Designing a minibinder for a glutaredoxin family protein

The target is a glutaredoxin family protein from Actinomycetota, and the sequence may be one domain of it. All structures here are models, and all binding outcomes are predictions drawn from them rather than measurements.

Target sequence: MGDGAAPRDADARRRLRPRRAAGRGGDRHAGHLPVAEVVLYHAEGCHLCERARGVVAGLRGELGFELREVDITGDPALEAEYRQWLPVVEIDGRRRFTYYVQPDAFRRAVAQAGR

Starting design: NVEEFIDEIIEILQEIAASGKKAENPKEVEEFYRKLKKIQKKAEAERRKARARARRAADAERARLMAEVLQEIIKHIRRLLRKLKKKLEELLSQ

Predicted starting complex, target first:
């Protein structure tokens, strides 16, 4: 078991507030639980990033999270923040993985975010 | 196991990257430097083992991945060592 999440959390609270419309559709979910937002930071030529993308994208159908990919190449602020840690995966604004993504740890991290 | 080792050193790297930037005590900076040198040696040894396993076919993909992860970590460690050495020299010249 390895949780490769990076503990450095530059901004743990993104402004993402999953919209909860009134829970309807025949289910008792009056307040629909927020869908976790996963952000994958990557760069051109990053082999580890491509492997991490494969893991994360492959689990999207199973876990139902939103995925956003951010290419840091050539952006000075993003390069300074993320280059040495790539790939970086944030879940709901918290850095949870760096260098590689272990599938079982990722499943647990997404499950924790939905709580 | 190599994944447990990698996860441990990632945590240490994160602590040193954050704390080393803020350190004002030369002795503390020297301790970070020594810790990174020790980790560098262990990471290099583990990378060589992972590369050897990758050549043997069995578990080649996992071993290759671990070797690539260790390579990136070693690059990052080298960068941190340079920064800490420079910071130590500046602090000792005060």
């Amino acid at each position: 078991m390895g949780d490769g999440a990076a503990p450095r959390d530059a901004d743990a609270r993104r402004r993402l507030r999953p919209r909860r419309a009134a829970g309807r559709g025949g289910d008792r979910h009056a307040g629909h639980l927020p869908v976790a937002e996963v952000v994958l930071y990557h760069a051109e030529g990053c082999h580890l990033c491509e492997r991490a993308r494969g893991v994360v994208a492959g689990l999207r159908g199973e876990l139902g999270f939103e995925l956003r990919e951010v290419d840091i190449t050539g952006d000075p602020a993003l390069e300074a923040e993320y280059r040495q840690w790539l790939p970086v995966v944030e879940i709901d604004g918290r850095r949870r993985f760096t260098y590689y993504v272990q599938p079982d740890a990722f499943r647990r991290a997404v499950a924790q975010a939905g709580r | 196991n190599v994944e447990e080792f990698i996860d441990e050193i990632i945590e240490i790297l994160q602590e040193i990257a954050a704390s080393g930037k803020k350190a004002e005590n030369p002795k503390e900076v020297e301790e970070f430097y020594r810790k990174l040198k020790k980790i560098q040696k262990k990471a290099e040894a583990e990378r060589r083992k992972a590369r050897a396993r990758a050549r043997r076919a069995a578990d080649a993909e996992r071993a290759r991945l671990m070797a690539e992860v260790l390579q990136e970590i070693i690059k990052h460690i080298r960068r941190l060592l340079r920064k800490l050495k420079k910071k130590l020299e500046e602090l000792l010249s005060q």

The 94-residue binder meets the target with its first and third helices. From helix 1, Ile6 rests on the target's Tyr100, Asp7 hydrogen-bonds to Tyr100 and Gln102, and Ile10 lies against Thr98 and Tyr99. Leu13, Gln14 and Ala17 gather around the target's Trp85.

On helix 3, Leu65 leans on the target's Arg51, which forms a salt bridge with binder Glu68 and sits near the like-charged binder Arg64. Met66, Val69, Glu72 and Ile73 together cover the target's Leu48, Tyr99 and Tyr100. Farther along, His76 and Arg79 meet the target loop at Gln84.

Every replacement is made in the binder, on the best design so far, called the template.

Design 1. For isoleucine 10 to glutamate, the model expects binding to fall. Glu10 keeps contact with the target's Tyr99 and hydrogen-bonds to Thr98, where isoleucine simply nestled. The binder moves, gaining a hydrogen bond from its Glu68 to His47, but Ile6 and Asp7 lose Tyr100 and Ala17 leaves Trp85. A charge is probably costly where a hydrocarbon side chain fitted.

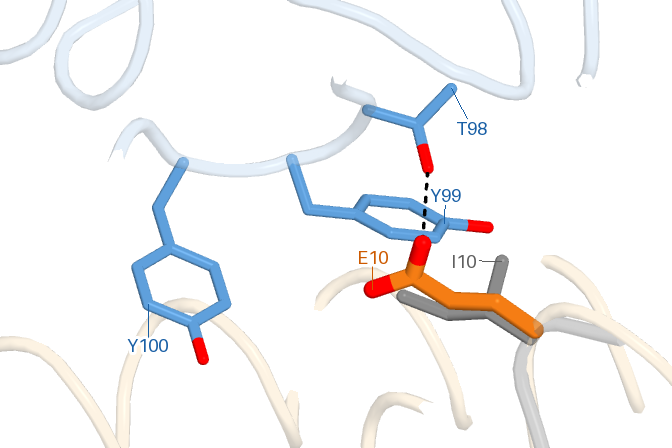
Isoleucine 10 to glutamate beside target Thr98, Tyr99 and Tyr100, with the old binder overlaid on the new pose, the old side chain gray, the new one orange and target residues blue. In every panel, a dashed line is a polar contact in that particular model; the discussion ignores those that don't recur across predictions.

Design 2. With lysine in place of leucine 65, the binder is predicted to bind much less readily. Leu65 lay along the target's Arg51, whereas Lys65 finds no lasting partner. The binder resettles, with Asp7 losing Gln102 and Val69 losing Tyr99. Repulsion between lysine and arginine is a likely cause.

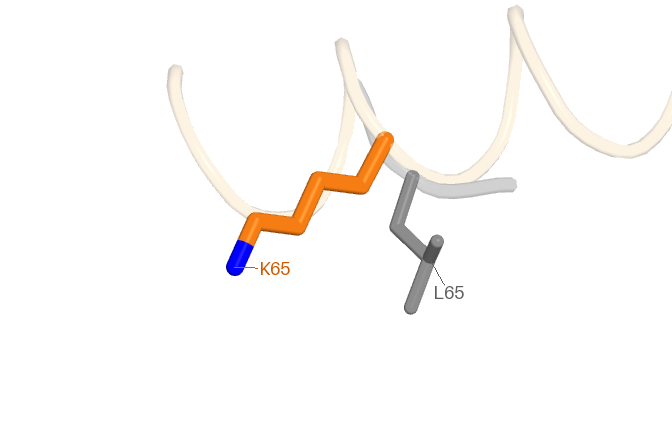
Leucine 65 to lysine, with the old binder overlaid on the new pose and no target residue near enough to draw.

Design 3. The modeled complex suggests that histidine 76 to glutamine loosens binding. His76 hydrogen-bonds to the target's Gln84 backbone and to Tyr99, while resting against Gln84 and Trp85. Gln76 keeps the backbone bond and the Trp85 contact, but misses Tyr99, as does binder Val69. Polarity alone seems insufficient without the geometry to reach both partners.

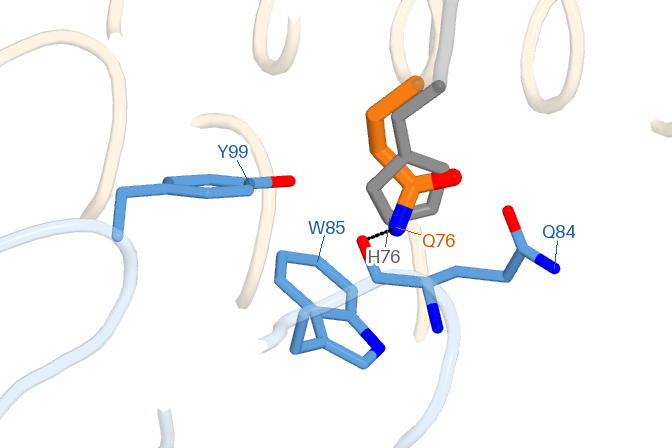
Histidine 76 to glutamine, with target Gln84, Trp85 and Tyr99.

Design 4. The prediction for histidine 76 to isoleucine is far poorer binding. Ile76 still touches the target's Gln84 and Trp85, but its side chain cannot hydrogen-bond, and binder Ile6 also slips off Tyr100. Losing the backbone bond along with the Tyr99 bond plausibly explains the steeper fall than with glutamine.

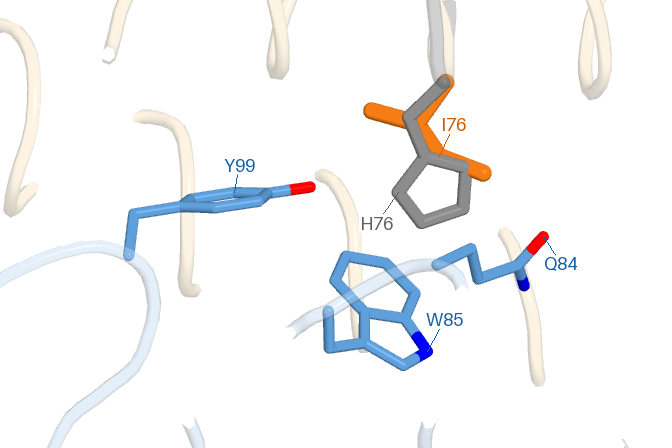
Histidine 76 to isoleucine, with target Gln84, Trp85 and Tyr99.

Design 5. Aspartate 7 is changed to leucine, and the computed outcome is essentially no change. Leu7 only grazes the target's Tyr100 and Gln102, to which aspartate hydrogen-bonded. Those bonds may add little, although binder Arg64 also moves away from Arg51, which could offset their loss.

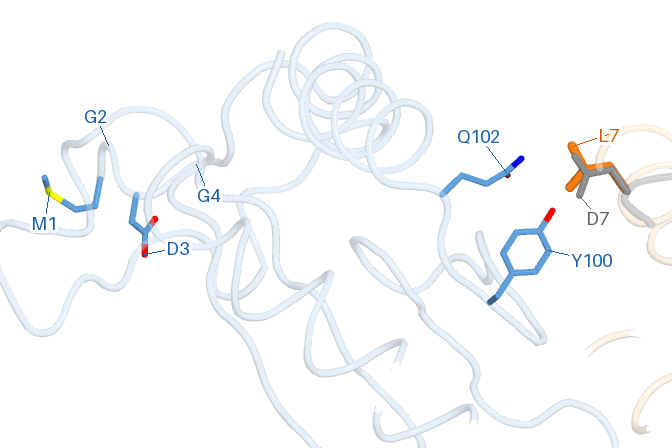
Aspartate 7 to leucine, with target Tyr100, Gln102 and the N-terminal residues Met1 to Gly4.

Design 6. For arginine 79 to leucine, the model expects binding to hold. Both side chains rest against the target's Gln84, suggesting that this contact uses arginine's hydrocarbon stem more than its charge.

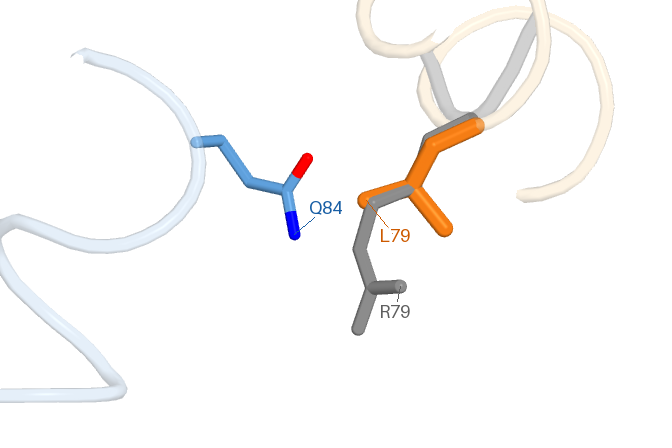
Arginine 79 to leucine, with target Gln84.

Design 7. With alanine 18 to arginine, lysine 21 to serine and histidine 76 to asparagine together, the binder is predicted to bind more readily. Positions 18 and 21 have no persistent target contact before or after. Asn76 gives up Trp85 but keeps the hydrogen bonds to the target's Gln84 backbone and Tyr99, so its short amide appears to suit the site. The gain cannot be assigned to any one replacement. All three carry forward in the new template.

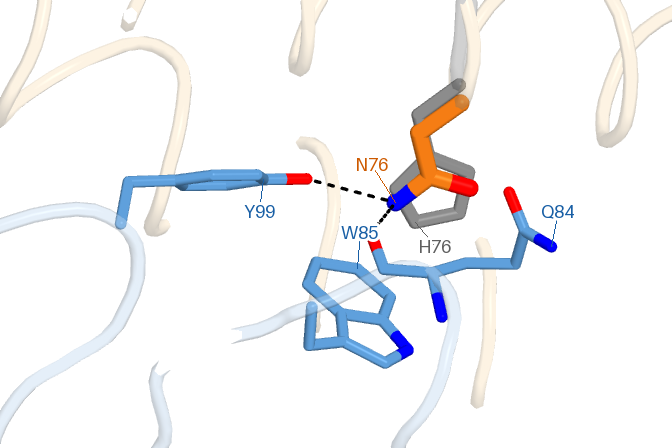
Histidine 76 to asparagine, with target Gln84, Trp85 and Tyr99.

Design 8. The modeled complex suggests that arginine 79 to alanine weakens binding. Ala79 scarcely reaches the target's Gln84. Elsewhere, binder Glu3 gains a hydrogen bond to Gln102 and Glu61 a salt bridge to Arg51, while Ile6 loses Tyr100 and Asp7 loses Gln102. Since leucine was tolerated, position 79 seems to need enough bulk to meet Gln84.

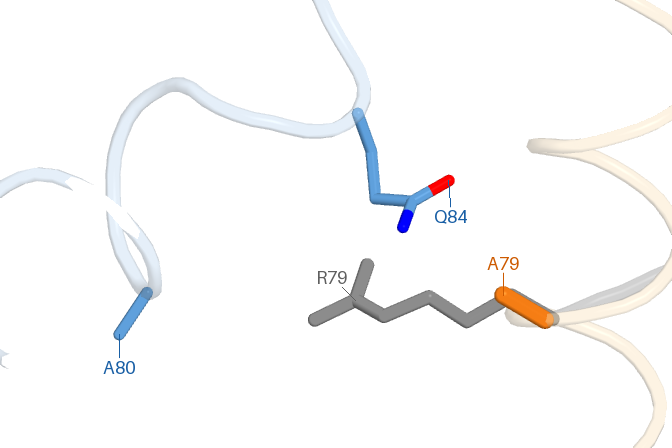
Arginine 79 to alanine, with target Ala80 and Gln84.

Design 9. The forecast for isoleucine 10 to asparagine is much poorer binding. Asn10 retains the target's Thr98 and Tyr99 and adds a hydrogen bond to the Thr98 backbone. However, binder Ile6 and Asp7 lose their hold on the target, although Glu3 picks up Tyr100. As with glutamate, a new hydrogen bond apparently cannot make up for isoleucine's nonpolar fit.

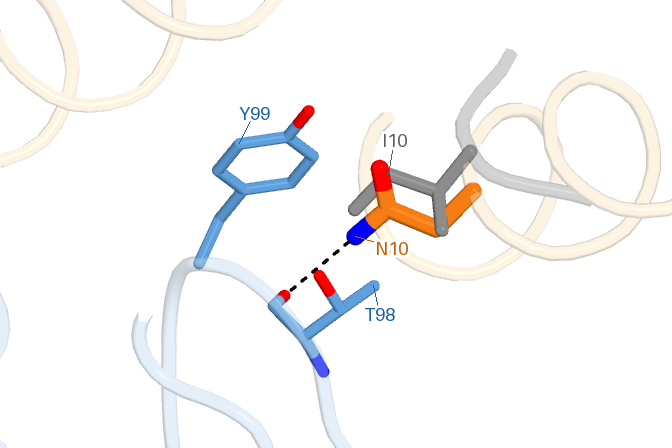
Isoleucine 10 to asparagine, with target Thr98 and Tyr99.

Design 10. Glutamate 61 becomes valine, and predicted binding declines. Either side chain only brushes the target's Arg51, and the binder changes position. The direct contacts do not explain the decline, though removing a negative charge near the arginine may contribute.

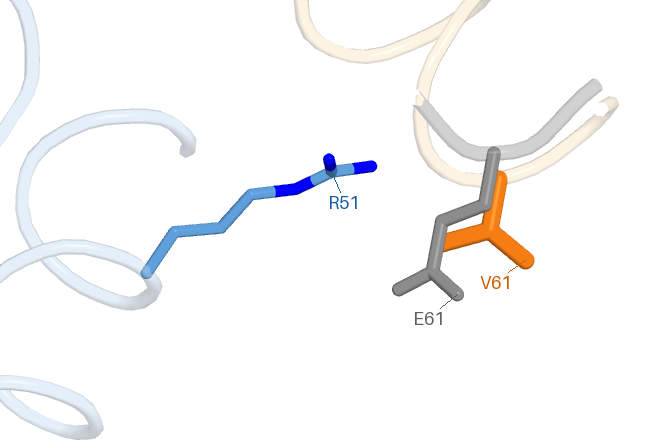
Glutamate 61 to valine, with target Arg51.

Design 11. For asparagine 76 to arginine, the model expects binding to fall sharply. Arg76 lies against the target's Gln84 and Trp85 but makes neither of asparagine's hydrogen bonds. Binder Asp7 also loses Gln102, and Val69 loses Tyr99. Arginine is probably too long to place its polar end where these bonds form.

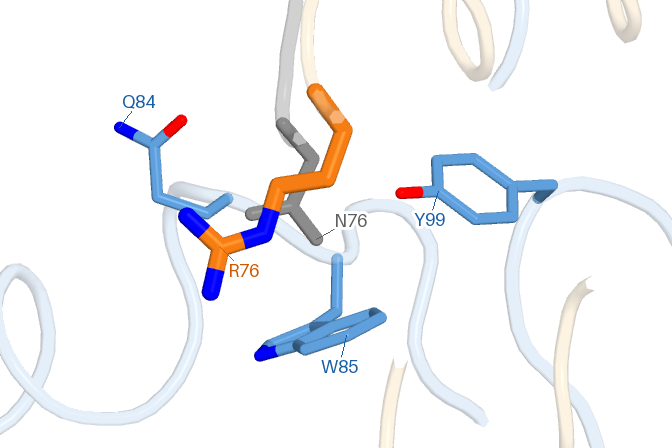
Asparagine 76 to arginine, with target Gln84, Trp85 and Tyr99.

Design 12. With leucine 65 replaced by phenylalanine, the binder is predicted to bind about as before. The ring keeps the target's Arg51 and extends to Leu48 and Tyr100, while binder Val69 parts from Tyr99. The site seems to accept a larger nonpolar residue without rewarding it, and the template keeps leucine.

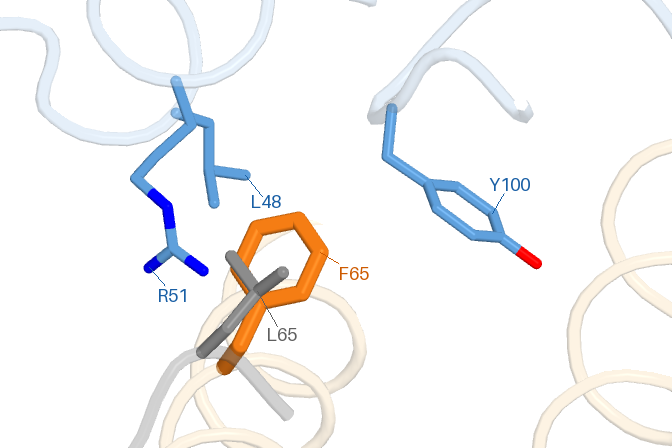
Leucine 65 to phenylalanine, with target Leu48, Arg51 and Tyr100.

Design 13. The modeled complex suggests that isoleucine 73 to phenylalanine greatly loosens binding. Phe73 meets the target's Tyr99 as isoleucine did, and binder Glu61 even gains a salt bridge to Arg51. The contacts leave the loss unexplained, but the ring may be too bulky beside Tyr99.

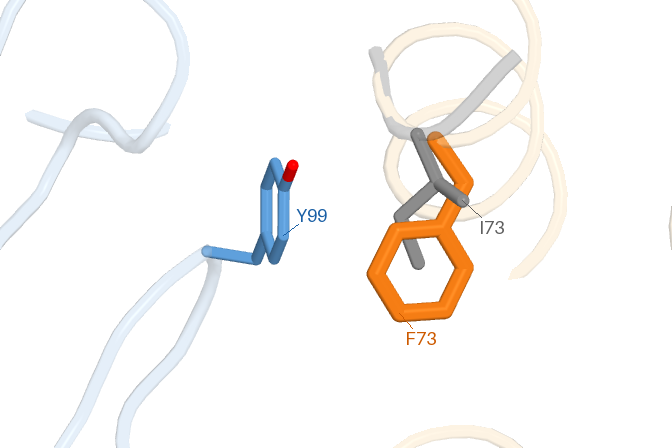
Isoleucine 73 to phenylalanine, with target Tyr99.

Design 14. For isoleucine 10 to leucine, leucine 65 to glutamine and methionine 66 to valine, the computed verdict is poorer binding. Leu10 keeps the target's Tyr99 but drops Thr98, Gln65 stays against Arg51, and the shorter Val66 no longer reaches Tyr100. The binder sits differently, and its Val69 leaves Tyr99. Thinner coverage of the tyrosines is a plausible cause, though no single replacement can be blamed.

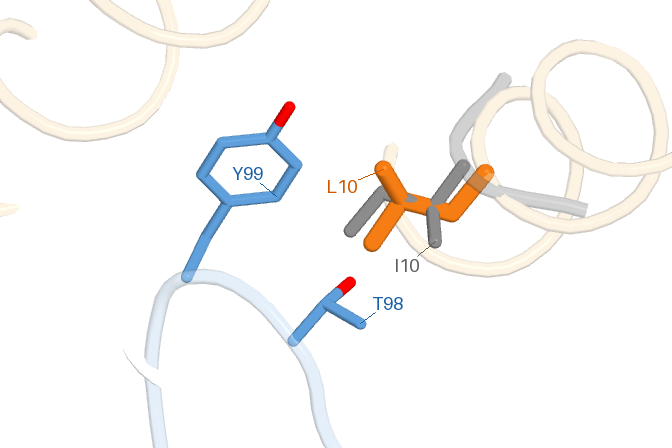
Isoleucine 10 to leucine, with target Thr98 and Tyr99.

Design 15. Glutamate 3 becomes glutamine, isoleucine 6 becomes valine and isoleucine 73 becomes alanine, and the predicted result is a decline. Gln3 settles onto the target's Tyr100, which glutamate hardly reached, while Val6 all but loses it. Ala73 still touches Tyr99. Trimming both isoleucines probably buries less nonpolar surface, but their effects cannot be separated.

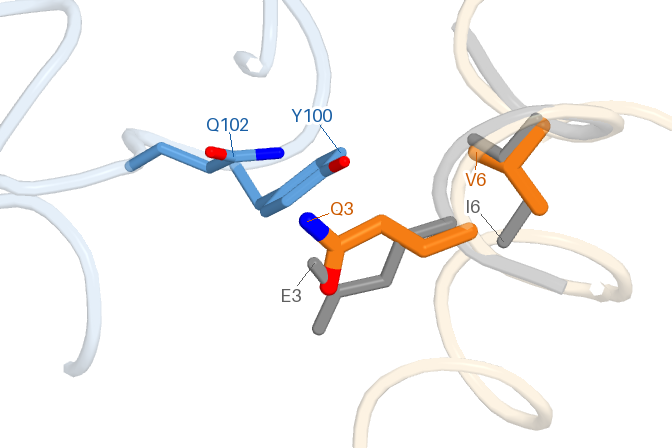
Glutamate 3 to glutamine and isoleucine 6 to valine near target Tyr100 and Gln102, with the old binder overlaid on the new pose.

Design 16. For glutamine 14 to arginine, valine 69 to isoleucine and asparagine 76 to histidine, the model expects weaker binding. Arg14 stays on the target's Trp85, and Ile69 keeps Leu48, Tyr99 and Tyr100. His76 makes the same hydrogen bonds as asparagine and regains Trp85. The binder shifts and its Met66 loses Tyr100, perhaps because larger side chains crowd the interface, though the responsible replacement is unclear.

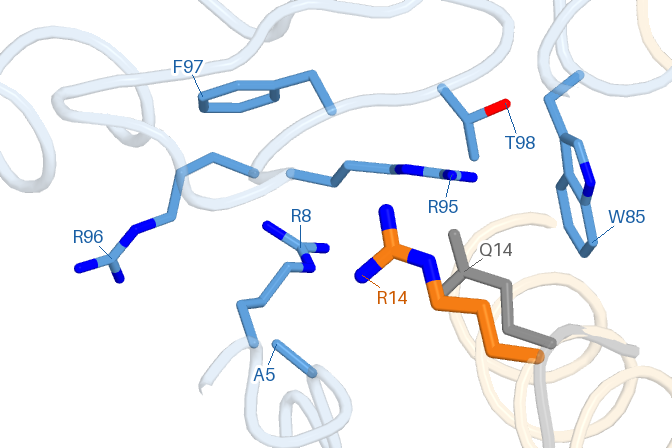
Glutamine 14 to arginine near target Trp85, Arg95 to Thr98, Ala5 and Arg8, with the old binder overlaid on the new pose.

Design 17. With leucine 13 to valine, leucine 65 to phenylalanine and glutamate 72 to threonine, the binder is predicted to bind much as the template does. Val13 keeps the target's Trp85, Thr72 keeps Leu48 and Tyr99, and Phe65 again spans Leu48, Arg51 and Tyr100. As the binder moves, its Ile10 gains Tyr100 and Glu68 gains Leu48, while Val69 loses Tyr99. Smaller residues at 13 and 72 seem tolerable in this combination, which is not carried forward.

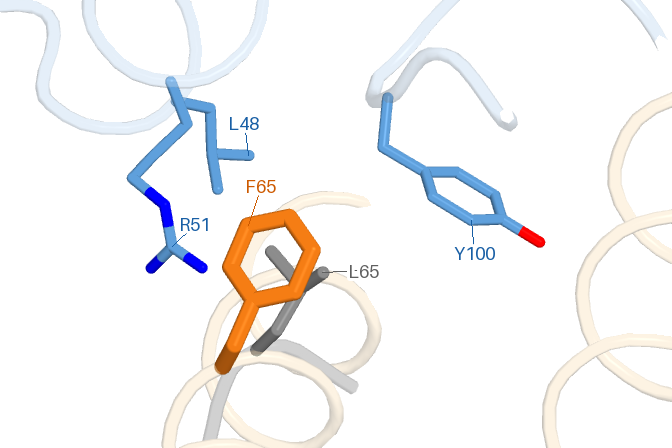
Leucine 65 to phenylalanine, with target Leu48, Arg51 and Tyr100.

Design 18. The modeled complex suggests that glutamate 61 to aspartate tightens binding. Glu61 only skimmed the target's Arg51, whereas Asp61 forms a salt bridge with it. The shorter, less flexible side chain probably holds its charge in a better position, consistent with the decline when valine removed the charge. This design becomes the template.

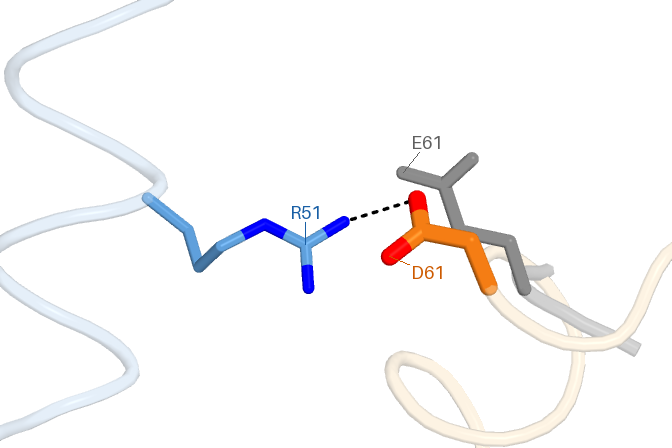
Glutamate 61 to aspartate, with target Arg51.

Design 18 is the best overall, with a confidently modeled interface and predicted binding far better than at the start. It carries Arg18, Ser21, Asp61 and Asn76. In this complex, binder Glu68 hydrogen-bonds to the target's His47, and Asp61 supplies the salt bridge to Arg51.

Final design: NVEEFIDEIIEILQEIARSGSKAENPKEVEEFYRKLKKIQKKAEAERRKARARARRAADADRARLMAEVLQEIIKNIRRLLRKLKKKLEELLSQ

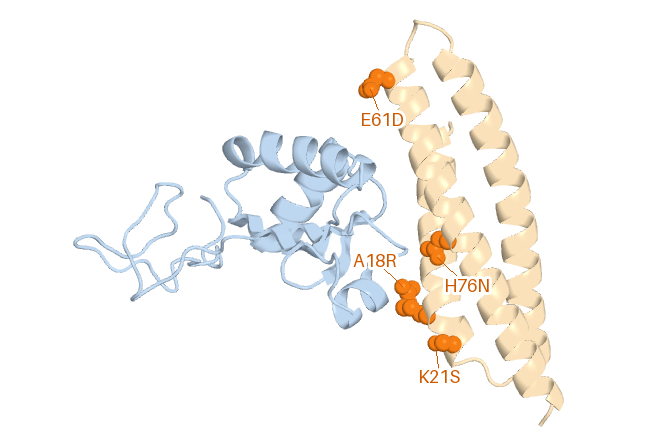
The whole final complex, with the target pale blue, the binder pale orange and the side chains that differ from the start as orange spheres.

Against this target, the predictions favor closely fitted nonpolar side chains over Thr98, Tyr99 and Tyr100, supplied by binder Ile6, Ile10, Met66, Val69 and Ile73. Polar residues at 10 and phenylalanine at 73 are best avoided, and combinations that shorten these side chains fare worse. Binder position 76 favors asparagine or histidine, which hydrogen-bond to both the target's Gln84 backbone and Tyr99, over glutamine and especially isoleucine or arginine. Position 79 needs enough bulk to reach Gln84, while Asp7 appears replaceable. Beside the target's Arg51, the predictions favor aspartate at binder position 61 and leucine or phenylalanine at 65, where a positive charge should be avoided.